The target is a cell wall hydrolase SleB domain-containing protein from Bacteria, and the binder is a 72-residue minibinder.

Target sequence: MPTAQELLPDPNKPLSEHSELQLLAMVLFGEARGEPPQTREGIGHAIINRALHPSWWGRNLKEVILKPWQFSSFNGPEVILVIKPHQVDPNYRKLREPLRYESPQVWGDCCNAAIEAYKRLTQATLPDLVKGANHYYDTSIPAPRWADPEKFVLALPASRRGHEVRFYKL
Starting binder, the first template: SWPEEYALFFILDLLDEGFSISETIKEAEKQLKITQKNKKEAEYSAAGKSYRFLKGVEKAFKEFIEKLKKLQ

Predicted structure:
């Protein structure tokens, strides 16, 4: 099993040149590093569910994570025309150098969540914490148009007080 | 707004590089089509943030292209 140290990204490489387990840890860092542990792992499971059920979002884990416009923290120069640095989601820079912006514990927690969700690619009997969900949103933003109540699966706690992360199977 | 700045600076960079107004319109129309394709892909983005950004960029390109056509 890779260590958190071994999963550290190389900021001098394009995102596409990282392993799929590195990319999973990086996307959880960009999307969920401040969330409660079960919610961070749940987001990892939703990403794994996309990889396990190929669709327009990609055929495998790497394609799912790198799919343009799916994870705003991955919308870097390779996805949008970057005219000025402030036009890129600030998490894009941070996830390429996690120890510059966060403690080793924060990175380690993202790696642990990634590793646990990643096991489901080869171990079909491991539980899916989000029961097939492949979409999620934090209630701190307006509900996306796709958030059909009939497709709702469950909610997990969010770091922002008074809010939750809602999971959907579309 | 960030989506408007994105579209504006795309257009201004072309003009600064010496593109004619006609050439700039053609490139902006290409970028509008790409934005519309990406917006459709982002409609089902995991967190919804990319969709809102692209919707704003689409609106901005449509408006700026219309203004450029009036300068011809």
């Amino acid at each position: 099993m890779p260590t958190a140290q071994e999963l550290l990204p190389d900021p001098n490489k394009p995102l596409s040149e990282h392993s799929e387990l590195q990319l999973l840890a990086m996307v959880l860092f960009g999307e969920a590093r401040g969330e409660p542990p079960q919610t961070r792992e749940g987001i990892g499971h939703a990403i794994i569910n996309r990889a396990l059920h190929p669709s327009w979002w990609g055929r495998n884990l790497k394609e799912v994570i790198l799919k343009p416009w799916q994870f705003s923290s991955f919308n870097g120069p390779e996805v949008i025309l970057v005219i000025k640095p402030h036009q890129v989601d600030p998490n894009y820079r941070k996830l390429r150098e996690p120890l510059r912006y966060e403690s080793p514990q924060v990175w380690g927690d993202c790696c642990n969540a990634a590793i646990e969700a990643y096991k489901r690619l080869t171990q079909a009997t491991l539980p899916d914490l989000v029961k097939g969900a492949n979409h999620y949103y934090d209630t701190s933003i307006p509900a996306p148009r796709w958030a059909d109540p009939e497709k709702f699966v469950l909610a997990l706690p969010a770091s922002r007080r008074g809010h939750e992360v809602r999971f959907y199977k579309l | 707004s960030w989506p408007e700045e994105y579209a504006l600076f795309f257009i201004l960079d072309l003009l600064d590089e010496g593109f004619s107004i006609s050439e700039t319109i053609k490139e902006a129309e290409k970028q509008l089509k790409i934005t519309q394709k990406n917006k459709k892909e982002a409609e089902y983005s995991a967190a919804g943030k990319s969709y809102r950004f692209l919707k704003g960029v689409e609106k901005a390109f449509k408006e700026f292209i219309e203004k450029l056509k009036k300068l011809q």

The structures and the effects on binding given here are all computed, reasonable guesses from a model rather than measured results.

Q: Is the Ser45 to Gly variant, in a binder loop, worth pursuing for binding?

A: Not for binding; it is predicted to be about unchanged, so the template stays. Ser45 packs on target Gln70, and its backbone hydrogen-bonds to target Trp146. Gly45 loses the packing but keeps the backbone bond, which may be the part that matters more here.

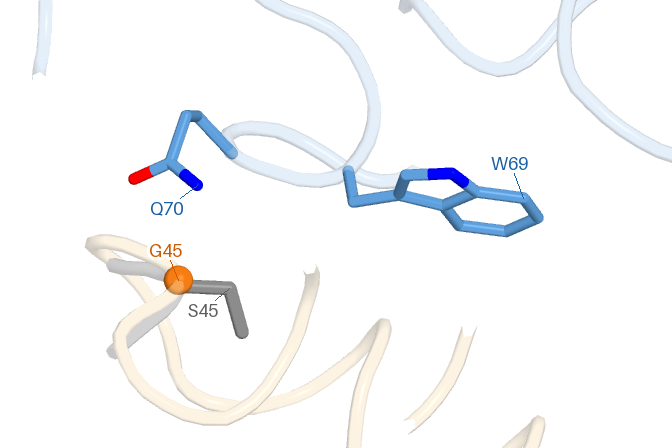
Close-up of Ser45 to Gly, with the old side chain gray, the new one orange, and target residues Trp69 and Gln70 blue. Throughout, dashed lines are the polar contacts of just the one model drawn; only those that persist from model to model count as bonds in the text.

Q: With respect to the target, is the Leu54 to Glu variant, on the binder's third helix, predicted to be an improvement on the template?

A: No, a step backward: binding is predicted to be worse, and the template stays. Leu54 packs on target Trp69, whereas the model cannot settle on a position for Glu54. A charged side chain is probably a poor replacement for a greasy one against that aromatic ring.

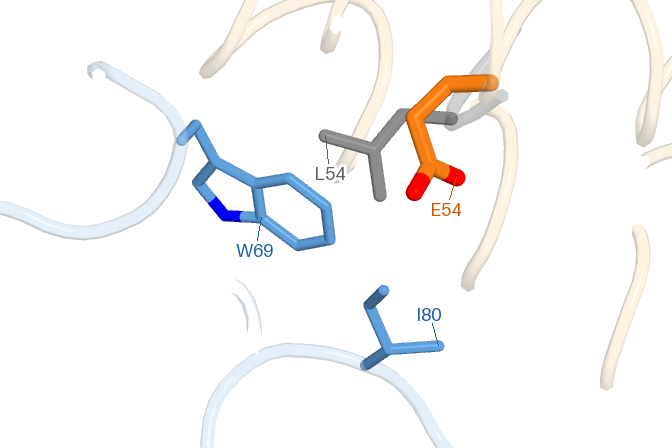
Close-up of Leu54 to Glu near target residues Trp69 and Ile80.

Q: Give me a call on Phe9 to Tyr, on the binder's first helix: keep, cut, or indifferent?

A: Indifferent; predicted binding is about flat, and the template stays. Phe9 only grazes target Ile83 and Gln87, while Tyr9 packs on target His86. One aromatic ring replaces another at what looks like the edge of the contact, so little may be at stake.

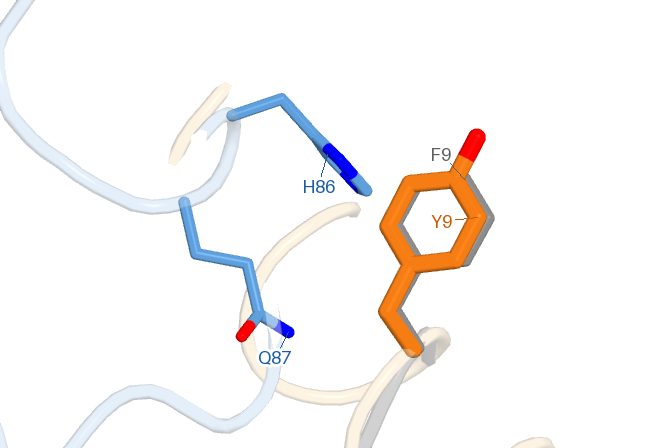
Close-up of Phe9 to Tyr near target residues His86 and Gln87, with the old binder laid onto the new pose.

Q: Is the Ala47 to Asn variant, in the same binder loop as Ser45, worth pursuing for binding?

A: Yes, it is predicted to bind far better, and it becomes the new template. Ala47 makes only slight contact with the target. Asn47 hydrogen-bonds to target Glu31 and packs on target Tyr136. The likely reason is that a polar side chain can bond with Glu31 where alanine's methyl group cannot. Elsewhere, binder Glu41 now packs on target Trp69 and binder Phe53 on target Ile80.

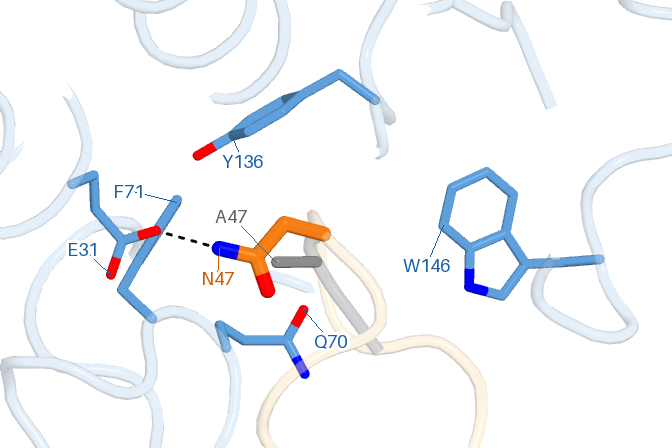
Close-up of Ala47 to Asn near target residues Glu31, Gln70, Phe71, Tyr136 and Trp146.

Q: Would you kindly let me know whether Ser45 to Gly, tried again now that Asn47 is in place, is predicted to be an improvement on the template?

A: Yes, an improvement: predicted binding is better, and Gly45 joins the template. As before, the packing on target Gln70 goes and the backbone bond to target Trp146 stays. This time Asn47 also gains a hydrogen bond to target Tyr136, and binder Lys49 forms a salt bridge with target Glu31. Glycine's small size and flexibility may let the loop settle better around Asn47, though some contacts by binder Tyr6 and Ala46 are lost.

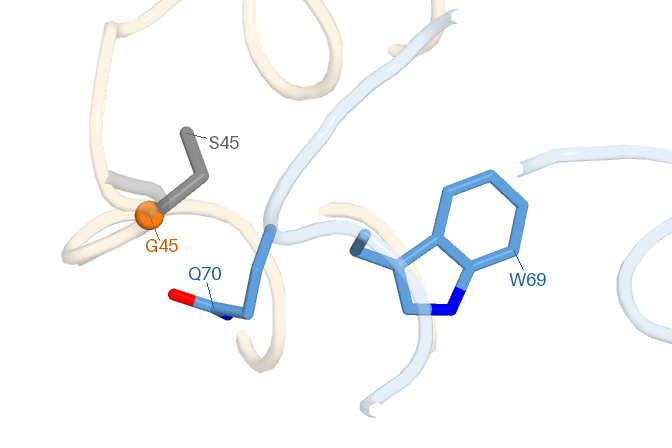
Close-up of Ser45 to Gly near target residues Trp69 and Gln70.

Q: Give me a call on Glu43 to Ile, at the end of the binder's second helix: keep, cut, or indifferent?

A: Cut; binding is predicted to worsen, and the template stays. Glu43 forms a salt bridge with target Arg145. Ile43 has no charge to offer and contributes only a backbone hydrogen bond to target Trp146. Binder Tyr51 picks up a hydrogen bond to Arg145, but that apparently does not make up for the lost charge pairing.

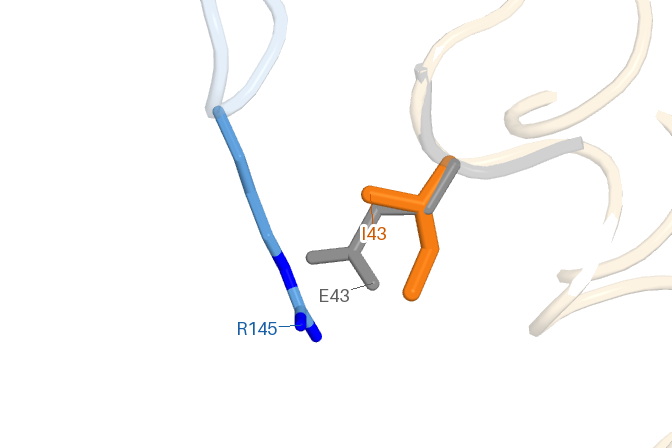
Close-up of Glu43 to Ile near target residue Arg145.

Q: Is the Trp2 to His variant, at the start of the binder's first helix, worth pursuing for binding?

A: No, it is predicted to bind worse, and the template stays. Trp2 packs on target Gln87 and Val88, but His2 holds no steady contact with the target. Histidine is smaller and more polar, so it probably covers this patch less well.

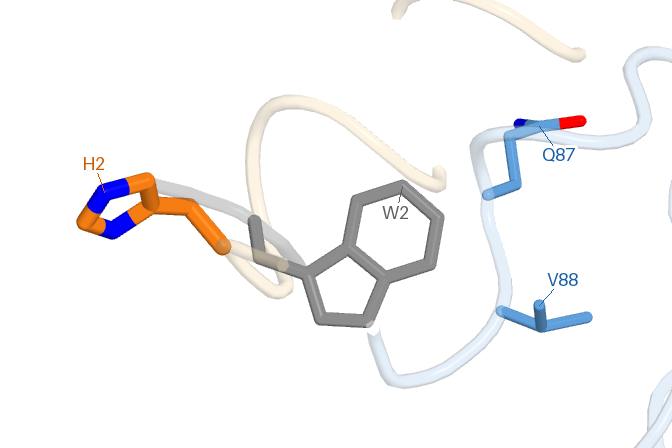
Close-up of Trp2 to His near target residues Gln87 and Val88.

Q: With respect to the target, is the Asp13 to Glu variant, on the first helix, predicted to be an improvement on the template?

A: No, roughly equal in predicted binding, so the template stays. Both side chains pack on target Ile83. The charge is the same and glutamate is only slightly longer, which fits a flat result.

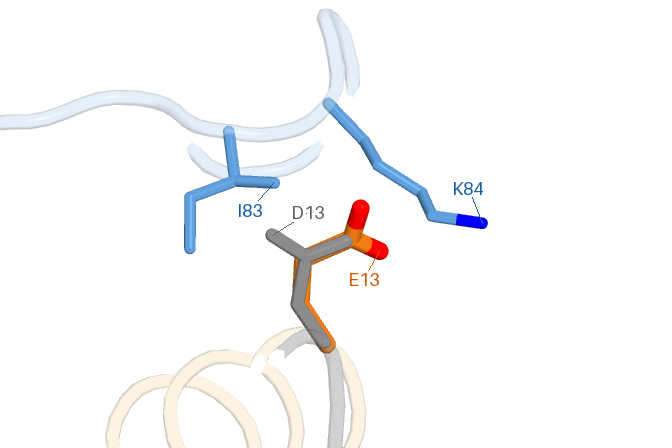
Close-up of Asp13 to Glu near target residues Ile83 and Lys84.

Q: Give me a call on Leu54 to Ile, on the third helix: keep, cut, or indifferent?

A: Cut; binding is predicted to worsen, and the template stays. Ile54 still packs on target Trp69, as Leu54 does, but binder Glu41 loses its own packing on that ring. The two side chains are equally greasy and differ in shape, so shape may count here as well as polarity.

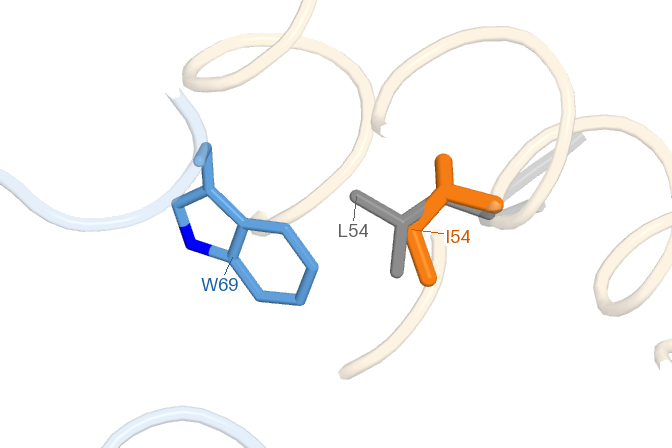
Close-up of Leu54 to Ile near target residue Trp69.

Q: Is the Glu41 to Leu variant, on the binder's second helix, worth pursuing for binding?

A: No, it is predicted to bind worse, and the template stays. Glu41 packs on target Trp69, while Leu41 hardly meets it. Leucine is greasier but shorter, so reach may matter more than greasiness at this spot.

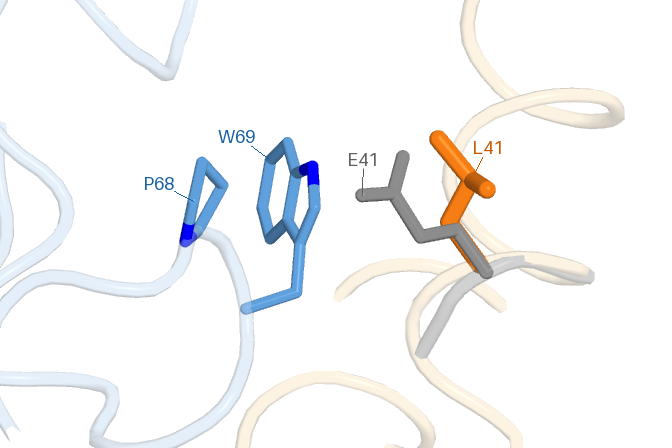
Close-up of Glu41 to Leu near target residues Pro68 and Trp69.

Q: Would you kindly tell me whether Phe10 to Ile, on the first helix, is predicted to be an improvement on the template?

A: No, roughly equal in predicted binding, and the template stays. Phe10 and Ile10 both pack on target Leu81 and Ile83. These target residues are themselves greasy, and either hydrophobic side chain seems to suit them.

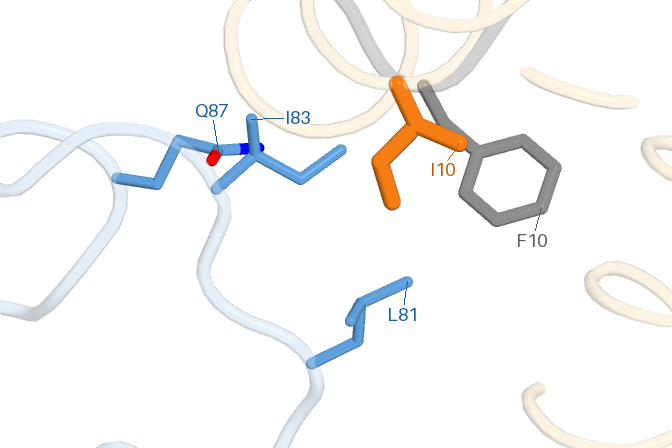
Close-up of Phe10 to Ile near target residues Leu81, Ile83 and Gln87.

Q: Give me a call on three substitutions made together, Phe9 to Ser and Asp13 to Glu on the first helix and Gln31 to Asn on the second: keep, cut, or indifferent?

A: Keep; binding is predicted to improve, and all three enter the template. Phe9's packing on target Gln87 gives way to a backbone hydrogen bond from Ser9. Glu13 keeps Ile83 and adds a salt bridge with target Lys84, a natural pairing of opposite charges. Asn31 packs on target Leu81, which Gln31 only brushed. Asp13 to Glu was flat when tried alone, and the other two were never isolated, so the gain belongs to the set.

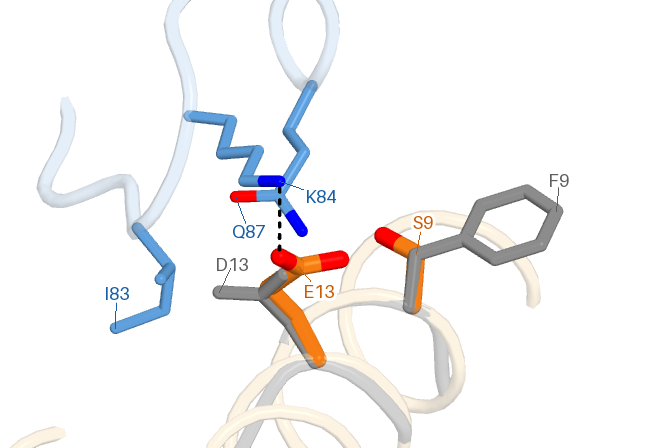
Close-up of Asp13 to Glu and Phe9 to Ser near target residues Ile83, Lys84 and Gln87, with the old binder laid onto the new pose.

Q: Is the Asn38 to Asp variant, on the second helix, worth pursuing for binding?

A: Not for binding; it is predicted to be about unchanged, and the template stays. Both side chains pack on target Trp69. They are close in size, and the added negative charge finds no partner on the target.

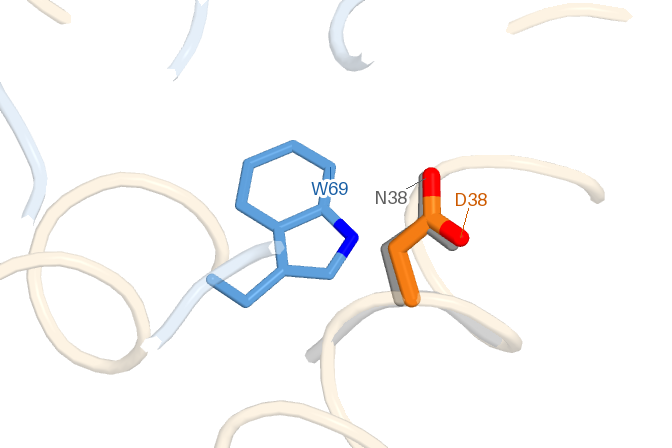
Close-up of Asn38 to Asp near target residue Trp69.

Q: With respect to the target, is the variant combining Glu13 to Ala, Asn47 to Ser and Leu54 to Lys predicted to be an improvement on the template?

A: No, a large step backward in predicted binding, so the template stays. Ala13 keeps Ile83 but loses the salt bridge with target Lys84. Ser47 still bonds to target Glu31 but no longer to Tyr136 through a hydrogen bond. Lys54 still packs on target Trp69, yet binder Asn38 and Glu41 lose their packing there, and the salt bridge from Lys49 to Glu31 goes too. The trial cannot say which substitution costs most.

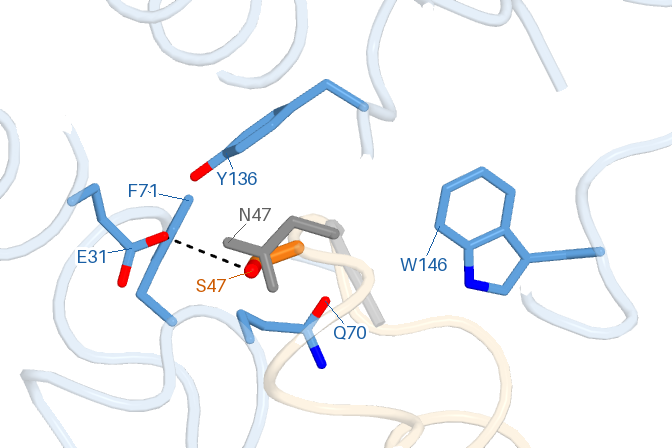
Close-up of Asn47 to Ser near target residues Glu31, Gln70, Phe71, Tyr136 and Trp146.

Q: Give me a call on Trp2 to Arg, at the start of the first helix: keep, cut, or indifferent?

A: Cut; binding is predicted to be far worse, and the template stays. Trp2 now packs on target Val88, Asp89 and Pro90, and Arg2 keeps only Asp89. Losing the broad aromatic surface probably hurts, and no salt bridge with Asp89 appears in return.

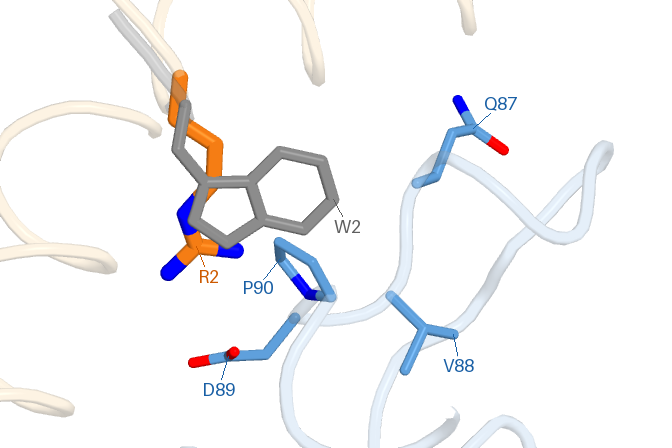
Close-up of Trp2 to Arg near target residues Gln87, Val88, Asp89 and Pro90.

Q: Is the variant combining Glu13 to Trp on the first helix with Lys49 to Arg and Phe53 to Val on the third worth pursuing for binding?

A: No, it is predicted to bind far worse, and the template stays. Trp13 still packs on target Ile83 and Lys84 but cannot form the salt bridge. Arg49 keeps the one with target Glu31. Val53, smaller than Phe53, loses its hold on target Ile80. The losses at 13 and 53 are plausible causes, but they were not tested apart.

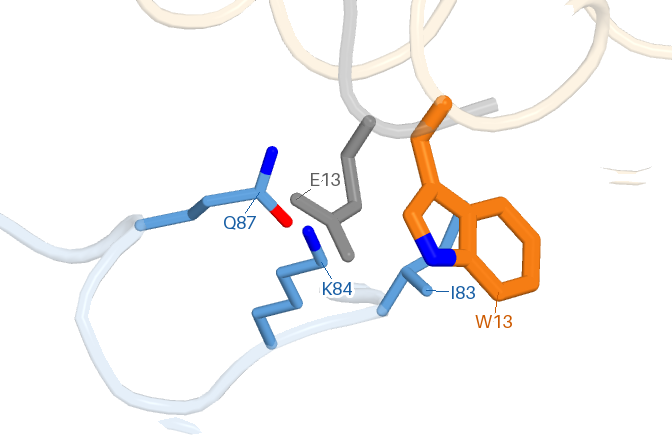
Close-up of Glu13 to Trp near target residues Ile83, Lys84 and Gln87.

Q: Would you kindly let me know whether Trp2 to Arg, joined by Glu17 to Lys and Phe19 to Lys near the end of the first helix, is predicted to be an improvement on the template?

A: No, roughly equal in predicted binding, and the template stays. Arg2 again packs only on target Asp89, and neither new lysine holds a steady contact. Binder Tyr6 does gain contacts with target Gln87. The contacts do not explain why Arg2 fares so much better in this company than alone.

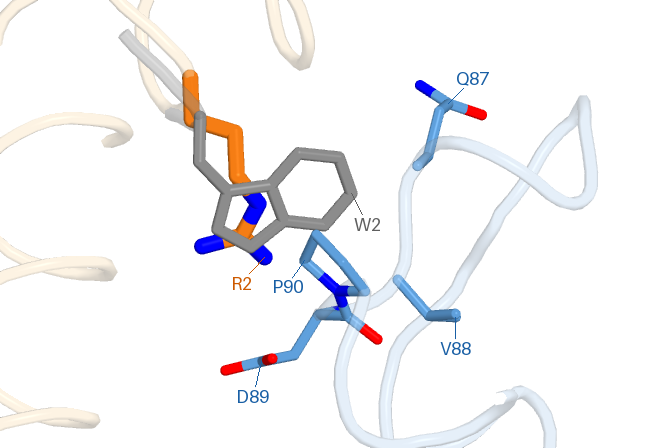
Close-up of Trp2 to Arg near target residues Gln87, Val88, Asp89 and Pro90.

The best design overall is therefore the template set by the trial of Phe9 to Ser, Asp13 to Glu and Gln31 to Asn, which also carries Gly45 and Asn47. It is predicted to bind far better than the start.

Final binder: SWPEEYALSFILELLDEGFSISETIKEAEKNLKITQKNKKEAEYGANGKSYRFLKGVEKAFKEFIEKLKKLQ

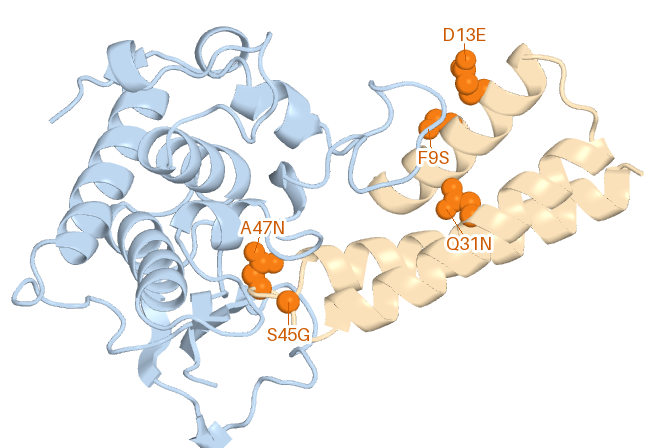
The whole final complex, with the target pale blue, the binder pale orange, and the side chains that differ from the start shown as orange spheres.

What does this target want from a binder? The predictions favor a polar side chain at 47, where asparagine reaches target Glu31 and Tyr136; alanine is clearly weaker there, and serine failed only in company. Next to it, glycine at 45 helps once Asn47 is present but not before. Around target Trp69, leucine suits 54, since glutamate and isoleucine both do worse, and glutamate suits 41 better than leucine; 38 accepts asparagine or aspartate. Charge should match charge: glutamate at 43 faces target Arg145, and a positive residue at 49 faces target Glu31. Glutamate at 13 can pair with target Lys84, though its own share of any gain is unproven. Against target Leu81 and Ile83, position 10 needs a greasy side chain, and either phenylalanine or isoleucine serves. Tryptophan is the safer choice at 2, with the caution that arginine was tolerated alongside two other substitutions. Best avoided are a charge in place of Leu54, the loss of the negative charge at 43, and trimming Phe53, a warning that rests on a combined trial alone.